The target is the chi subunit of DNA polymerase III from Gammaproteobacteria, part of the bacterial DNA replication machinery.

Target sequence: MKEVDFYILSKDDIGSTMMFVCKLSEKAYKMKKSISILTPNHDFSEKLSELLWGFKKESFLPNTIKISKKKECSNSISVTHNEDFLDNSDVLINLSDQDMDNCQSANRLIEIIPNNEELKKRARKKYKEYKESNYDVRSHNIK

The binder is a nanobody of 113 residues, starting from this sequence: EVQLVESGGGVVQPGGSLRLSCVASRIDISLIVMAWYRQTPGNQRDWLATISRRGITFYADSVKGRFTVSRDNAKNTVYLQMNSLRPEDTALYYCRDFYNDYWGQGTLVTVSS

Here is the predicted structure of the unmutated complex.
């Protein structure tokens, strides 16, 4: 059964979102999981990639920004704004407004929801749709 | 052990400018991502700006175009240049390592006529 985790953040700014995603990516990376991150636009992808490479004083999270459908290679973390460029991965982190469908290959989906009323309303709709599609769905409020 | 000391706050009229400084000790800021936050009474700290180790910057929508973060690694210092200040910018301003959970005492900025 595929899993979906919704993370409801306490803040609505991109700095808080990026910090949370970096920490989440570190956790999955240390567990030897491959990660795909779908971002809202290319500028967001570039800034997130920069933060992952410069993550913490004594460590970093190697990543590749995907700009084509070409199958990825060297890094276990990929970042893209275009869902057509997503690699197969253990974990898919969705930072975009797009709905993920059942044809995505990842067994674990993560939906990051900033503290914004419009985005939370869309998230409640996505939550219902995932449950109706027989996903194991969980929700977490991040303080 | 690690210390971040903010300074440069004060009282300014709307439309004015201030430059905040954040001097670090016992940590080399060239190795870390630095950020600025602010806090108003009764609220959580709000993220304002981040500057990467290589100088890539990004900003909260509320300050984009008015605030500029910069770093001087030789002085172990981060700056926040605040232009076109508004009454709603009145707050206690903090710098920090973007990923670290410690906070200094901050520097107070008051924007009032």
């Amino acid at each position: 059964m595929k899993e979906v985790d919704f993370y409801i953040l306490s803040k609505d700014d991109i700095g808080s979102t990026m910090m949370f995603v970096c920490k989440l990516s570190e956790k999955a990376y240390k567990m030897k999981k491959s990660i795909s991150i779908l971002t809202p636009n290319h500028d967001f992808s570039e800034k997130l990639s920069e933060l992952l490479w410069g993550f913490k004083k004594e460590s970093f999270l190697p990543n590749t920004i995907k700009i084509s459908k070409k199958k990825e290679c060297s890094n276990s973390i990929s970042v893209t704004h275009n869902e057509d460029f997503l690699d197969n991965s253990d974990v898919l982190i969705n930072l975009s407004d797009q709905d993920m469908d059942n044809c995505q290959s990842a067994n674990r989906l993560i939906e990051i929801i900033p503290n914004n009323e419009e985005l939370k309303k869309r998230a409640r709709k996505k939550y219902k749709e995932y449950k109706e599609s027989n996903y194991d769905v969980r929700s977490h409020n991040i303080k | 052990e690690v210390q971040l000391v903010e300074s440069g706050g004060g009282v300014v009229q709307p439309g004015g400018s201030l430059r905040l400084s954040c001097v670090a000790s016992r940590i080399d800021i060239s190795l870390i991502v630095m950020a600025w936050y602010r806090q108003t009474p009764g609220n959580q700290r709000d993220w304002l700006a981040t500057i990467s180790r290589r100088g890539i910057t990004f900003y909260a929508d509320s300050v984009k175009g008015r605030f500029t973060v910069s770093r001087d690694n030789a002085k172990n210092t981060v700056y926040l240049q605040m232009n076109s200040l508004r009454p709603e910018d009145t707050a206690l301003y903090y710098c920090r390592d973007f990923y670290n959970d410690y906070w200094g005492q901050g520097t107070l900025v008051t924007v009032s006529s």

The site comprises the target's helical residues I14, G15, M18, M19, C22, K23, K47, E50, L51, G54 and F55, along with K11, D13, K56 and K57 in loops. Numbering runs sequentially along each chain, without an antibody scheme. All structures and binding outcomes here are computed predictions, with no affinity measurements behind them. Each trial makes one or two swaps in the binder and is compared with the parent sequence, the best design up to that point.

Trial 1. Does Y99->D in CDR3 leave the binder's affinity intact?

Prediction: No, affinity drops sharply. Y99 lies against the target's C22 and F55 and hydrogen-bonds to the backbone of its L51, whereas the aspartate variant has no reliable bound structure. A short, charged side chain is probably a poor substitute for a ring on this nonpolar patch. Y99 stays.

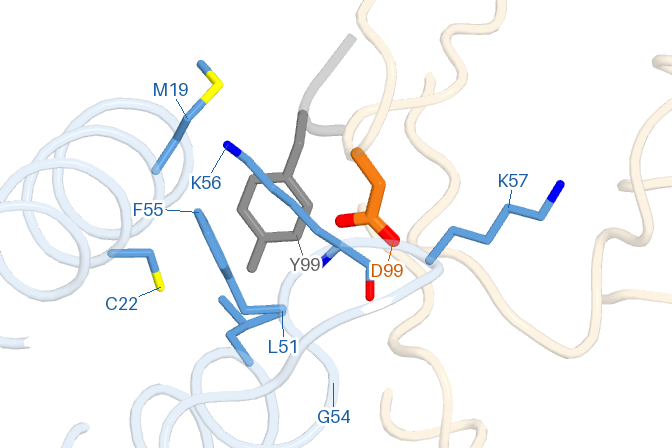
Y99->D laid onto the parent's pose, with the old side chain gray, the new one orange, and target residues including C22, L51 and F55 blue. These views use one predicted model apiece and draw its polar contacts as dashes; the text counts only contacts that most of the models share.

Trial 2. Is R53->K in CDR2 expected to enhance or reduce affinity?

Prediction: It is expected to enhance it. Arginine rests against the target's G54. Lysine keeps that contact and adds hydrogen bonds to the backbone of G54 and K56. Since both side chains are positive, the gain likely comes from how well the compact amino group reaches backbone oxygens. K53 joins the parent sequence.

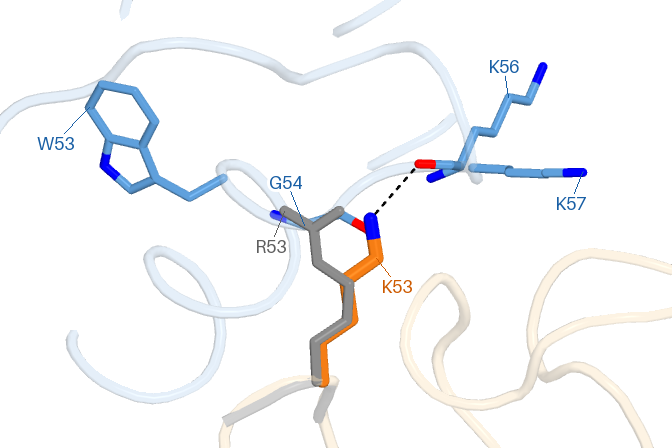
R53->K beside the target's W53, G54, K56 and K57.

Trial 3. How do I56->R in CDR2 and F98->L in CDR3 together change affinity?

Prediction: They probably lower it greatly. In the parent, I56 touches the target's E50, and F98 covers its G15, M19 and L51. The variant cannot be placed on the target with confidence, even though arginine might in principle pair with E50. Either swap could be responsible, and neither is kept.

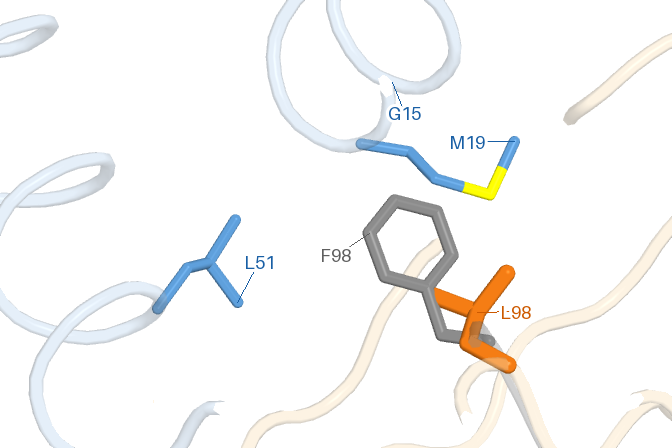
F98->L laid onto the parent's pose, near the target's G15, M19 and L51.

Trial 4. How does a variant with I32->E in CDR1 and S52->Y in CDR2 fare against the parent sequence?

Prediction: It fares far worse. I32 normally leans on the target's K57, while S52 sits against E50 and hydrogen-bonds to it. No dependable complex emerges after the swaps. Tyrosine may be too bulky for the serine's place, but its effect cannot be separated from the glutamate's. Both are dropped.

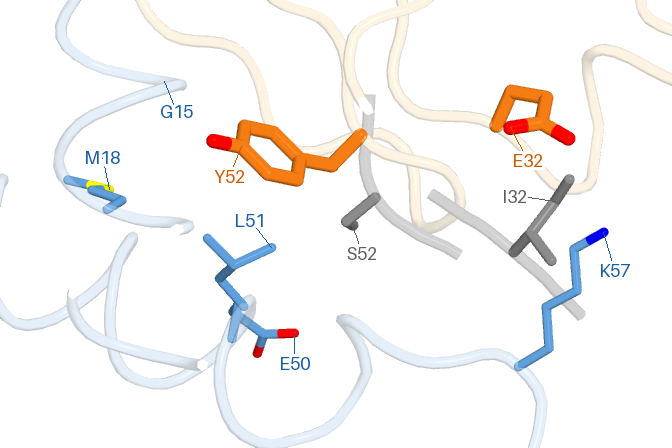
S52->Y and I32->E with the target's M18, E50, L51 and K57.

Trial 5. True or false: would L31->T in CDR1, combined with Y99->D, favor binding?

Prediction: False; the pair would strongly disfavor it. The swaps replace a leucine that contacts the target's K57 and a tyrosine that now spans M19, C22 and F55, and the binding pose becomes uncertain. Y99->D alone did as much in trial 1, so little can be learned about T31. The parent is unchanged.

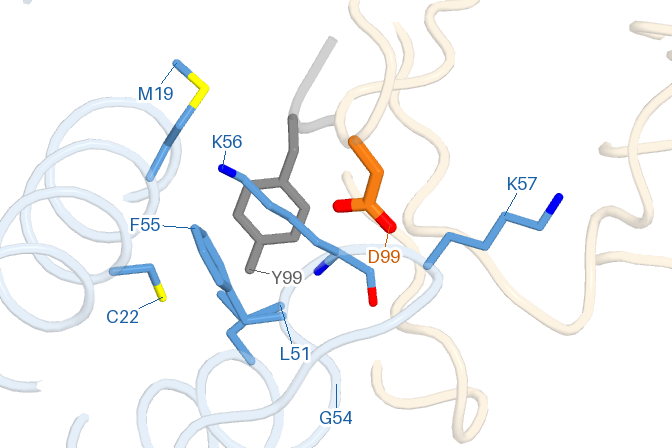
Y99->D laid onto the parent's pose, facing the target's M19, C22, L51 and F55.

Trial 6. What effect does I56->L in CDR2 have on affinity?

Prediction: It has no discernible effect. Leucine retains the contact with the target's E50 and also reaches K47, while elsewhere the binder's Y99 loses its hydrogen bond to the L51 backbone. These changes may offset each other, or both may matter little. The parent keeps I56.

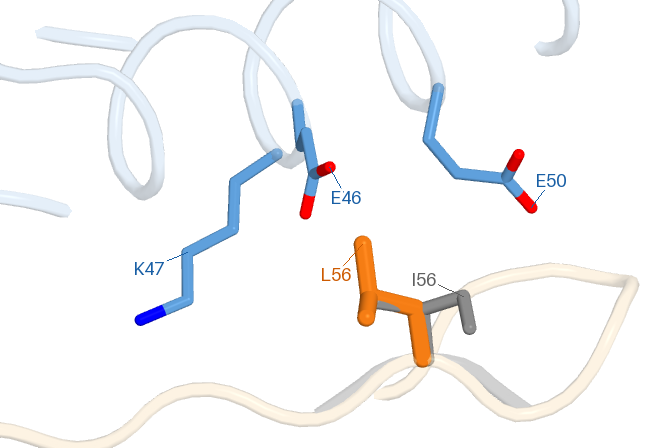
I56->L next to the target's E46, K47 and E50.

Trial 7. Does Y99->F in CDR3 leave affinity intact?

Prediction: No, affinity actually increases. Removing the hydroxyl gives up the hydrogen bond to the target's L51 backbone, but the ring still meets M19, C22 and F55 and now packs against L51 too. This suggests that the patch rewards nonpolar coverage more than that bond, which must repay the cost of taking a hydroxyl out of water. F99 is carried forward.

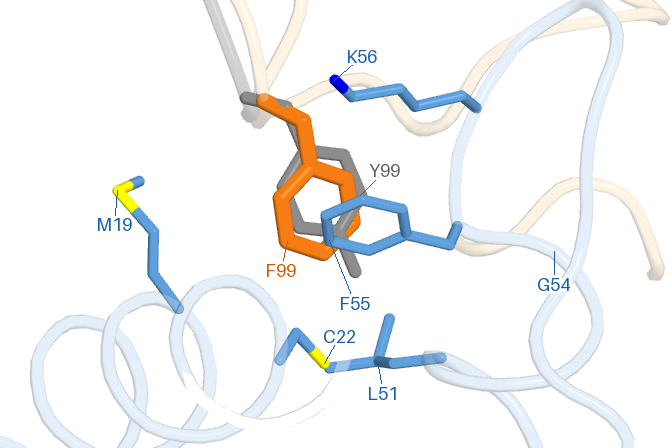
Y99->F among the target's M19, C22, L51 and F55.

Trial 8. Is N100->G in CDR3 expected to enhance or reduce affinity?

Prediction: It is expected to do neither. Although it adjoins F99, position 100 makes no lasting contact with the target as asparagine or as glycine, which plausibly explains the tolerance. N100 remains.

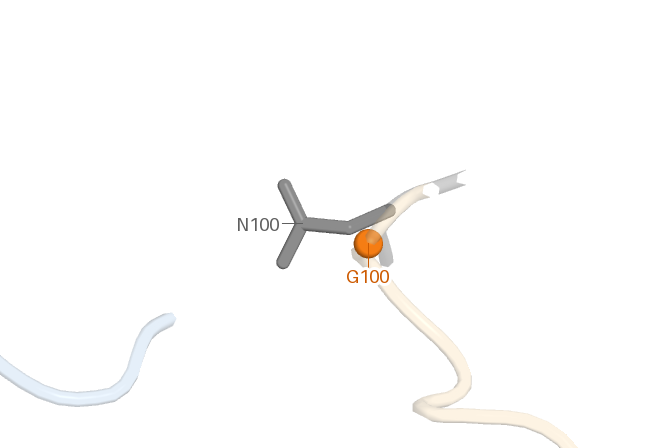
N100->G, with no target residue close enough to be drawn.

Trial 9. How do V33->N in CDR1 and F98->H in CDR3 change affinity?

Prediction: They probably lower it substantially. V33 contacts the target's L51, and F98 its G15 and M19; with both replaced, no convincing pose is found. Each swap puts a polar group against nonpolar surface, a likely penalty, though their shares are unknown. Neither is adopted.

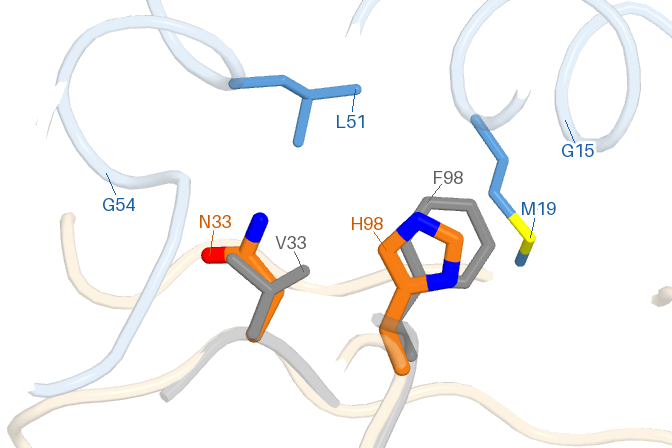
F98->H and V33->N laid onto the parent's pose, with the target's G15, M19, L51 and G54.

Trial 10. How does a variant with I56->M and F58->L, both in CDR2, fare against the parent sequence?

Prediction: It fares better. Where isoleucine contacts only the target's E50, methionine extends across K47, E50 and L51. At position 58, leucine keeps the phenylalanine's contacts with M18 and K47 but gives up L51. The long, flexible methionine may take over surface that the ring vacates, although neither swap can be credited alone. Both enter the parent sequence.

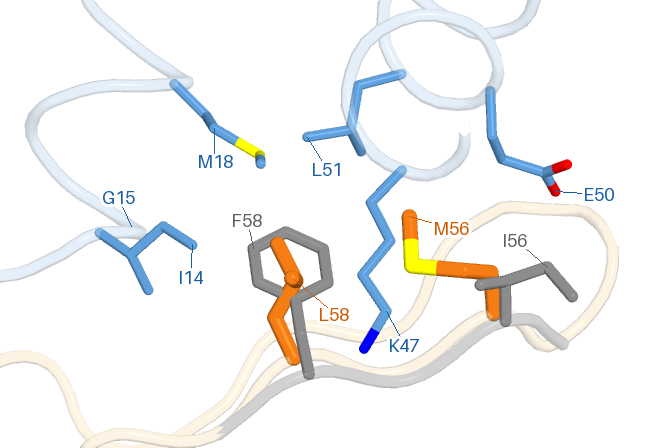
F58->L and I56->M against the target's M18, K47, E50 and L51.

Trial 11. True or false: would L58->I in CDR2, together with R96->K in CDR3, favor binding?

Prediction: False; binding would be about the same. Isoleucine adds the target's I14 and L51 to the M18 and K47 that leucine contacts. R96 sits near the like-charged K23 of the target, whereas K96 just grazes M19. These changes look helpful, so the contacts do not explain the lack of gain. L58 and R96 stay.

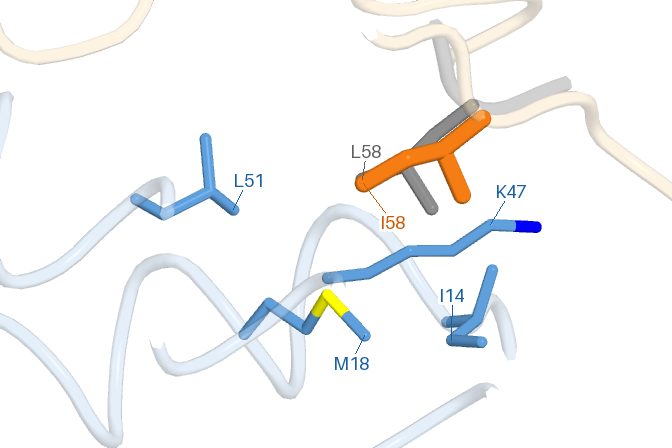
L58->I near the target's I14, M18, K47 and L51.

Trial 12. What effect does S52->N in CDR2 have on affinity?

Prediction: Affinity decreases markedly. Asparagine still hydrogen-bonds to the target's E50 but lacks serine's close packing against it. The binder's R54 also stops packing against E50, and its Q44 against K11. The position seems to need a small side chain as well as a hydrogen bond, which would also fit the tyrosine in trial 4. S52 is retained.

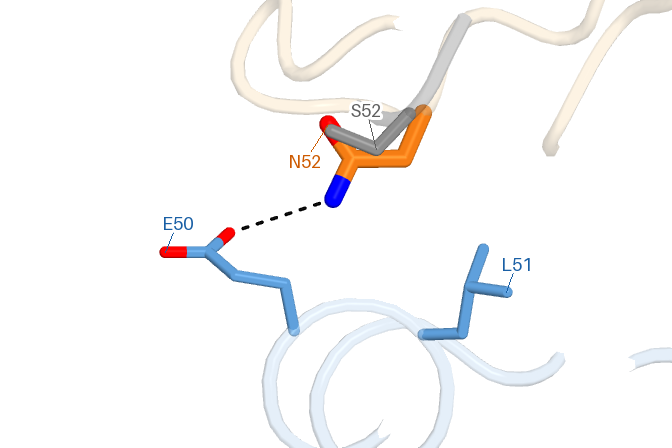
S52->N beside the target's E50 and L51.

Trial 13. Does F99->I in CDR3 leave affinity intact?

Prediction: No, affinity falls steeply. Of the target's M19, C22, L51 and F55, isoleucine holds only F55, gaining K56 instead. The binder's K53 also loses its hydrogen bond to the K56 backbone. Hydrophobicity alone appears insufficient, since a short, branched side chain lacks the ring's reach. The parent keeps F99.

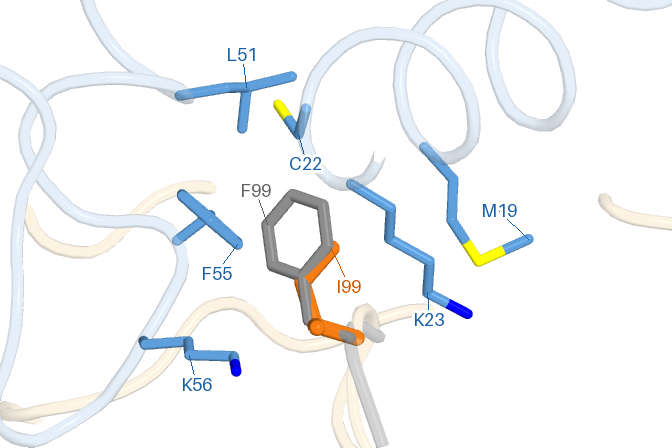
F99->I with the target's M19, C22, L51, F55 and K56.

Trial 14. Are V33->T in CDR1 and T57->I in CDR2 expected to enhance or reduce affinity?

Prediction: They are expected to reduce it greatly. Valine packs against the target's L51, but threonine only brushes L51 and G54. Position 57 makes marginal contact with K47 either way. The binder also loses the bond from K53 to the target's K56 backbone and the contact between L58 and the target's M18. A hydroxyl beside L51 is a plausible cause, but I57 could also disturb its loop. Both swaps are discarded.

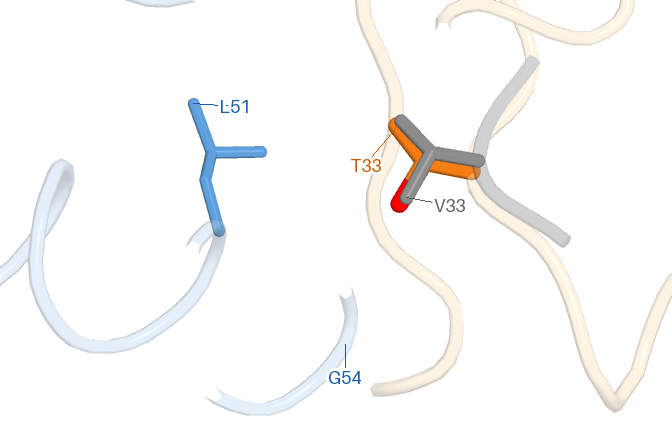
V33->T near the target's L51 and G54.

Trial 15. How do R54->H in CDR2 and F99->W in CDR3 change affinity?

Prediction: They probably lower it by a wide margin. Histidine still touches the target's E50, but a hydrogen bond replaces arginine's salt bridge. Tryptophan keeps C22, L51 and F55, loses M19, spreads to E26, L52 and G54, and hydrogen-bonds to the L51 backbone. The lost charge pair, the oversized ring or both may outweigh the added contacts. R54 and F99 remain.

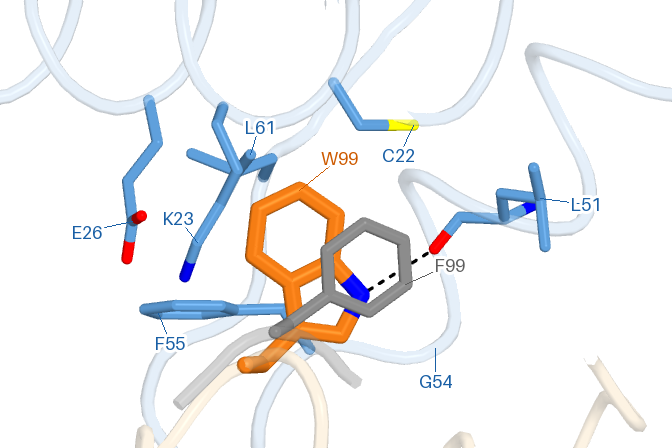
F99->W, with the old binder laid onto the new pose, among the target's C22, E26, L51, G54 and F55.

Trial 16. How does a variant with Y59->L in CDR2 and F99->M in CDR3 fare against the parent sequence?

Prediction: It fares much worse. Y59 only skims the target's I14, while F99 engages M19, C22, L51 and F55. The variant has no trustworthy bound pose. Losing the ring at 99 would echo trial 13, but Y59 may also support the nanobody's fold. Neither swap is taken up.

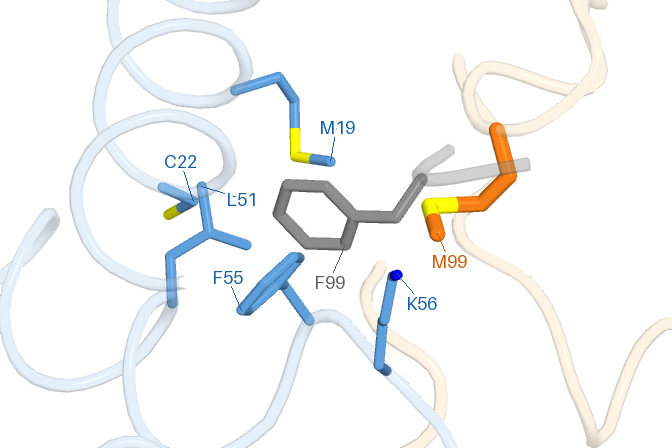
F99->M near the target's M19, C22, L51 and F55.

Trial 17. True or false: would F98->Q in CDR3 favor binding?

Prediction: False; it would heavily disfavor binding. Phenylalanine lies over the target's G15 and M19, and glutamine alone is enough to leave the pose unresolved. Glycine exposes a flat stretch of helix that probably suits a ring better than a flexible, polar amide, consistent with the leucine and histidine variants in trials 3 and 9. F98 stays.

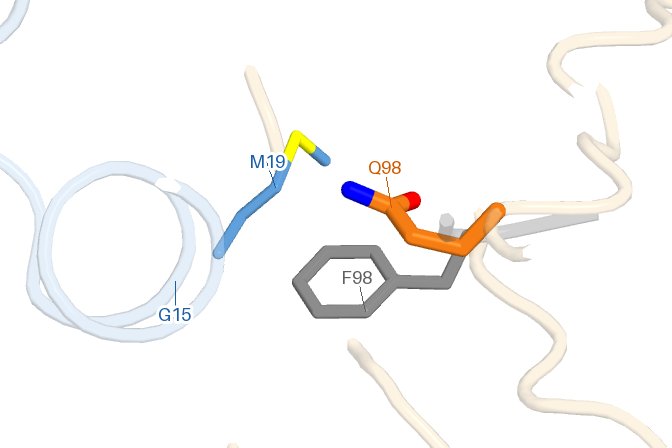
F98->Q laid onto the parent's pose, by the target's G15 and M19.

The best design overall comes from trial 10 and carries R53->K, I56->M, F58->L and Y99->F. It is predicted to bind far better than the starting design, with a confidently modelled interface.

Final sequence: EVQLVESGGGVVQPGGSLRLSCVASRIDISLIVMAWYRQTPGNQRDWLATISKRGMTLYADSVKGRFTVSRDNAKNTVYLQMNSLRPEDTALYYCRDFFNDYWGQGTLVTVSS

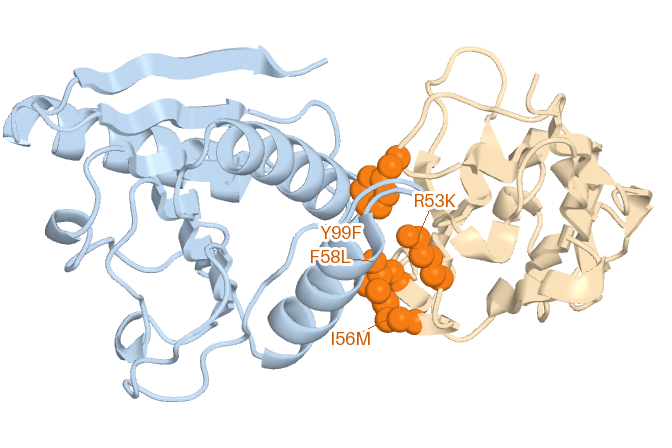
The final complex, with the target pale blue, the binder pale orange and the side chains that differ from the start shown as orange spheres.

For this target, the predictions favor a nonpolar center with precisely placed polar contacts around it. The center calls for phenylalanine at binder position 98, over the target's G15 and M19, and at 99, against M19, C22, L51 and F55. Valine at 33 and methionine at 56 also cover the target's L51, with M56 paired with an aliphatic side chain at 58 against M18 and K47.

At the rim, the predictions favor a small serine at 52 hydrogen-bonding to the target's E50, and lysine at 53 reaching its K56 backbone. The best design also retains the R54 salt bridge to E50, the L31 contact with K57, and framework contacts from Q44 through W47 to the target's K11, D13, I14 and G15, though no trial isolates their value.

The predictions argue against a polar side chain at 98, a charged or short branched one at 99, and added bulk at 52. Less certainly, because those swaps come in pairs, they also discourage polarity at 33, losing the charge at 54 and enlarging the ring at 99.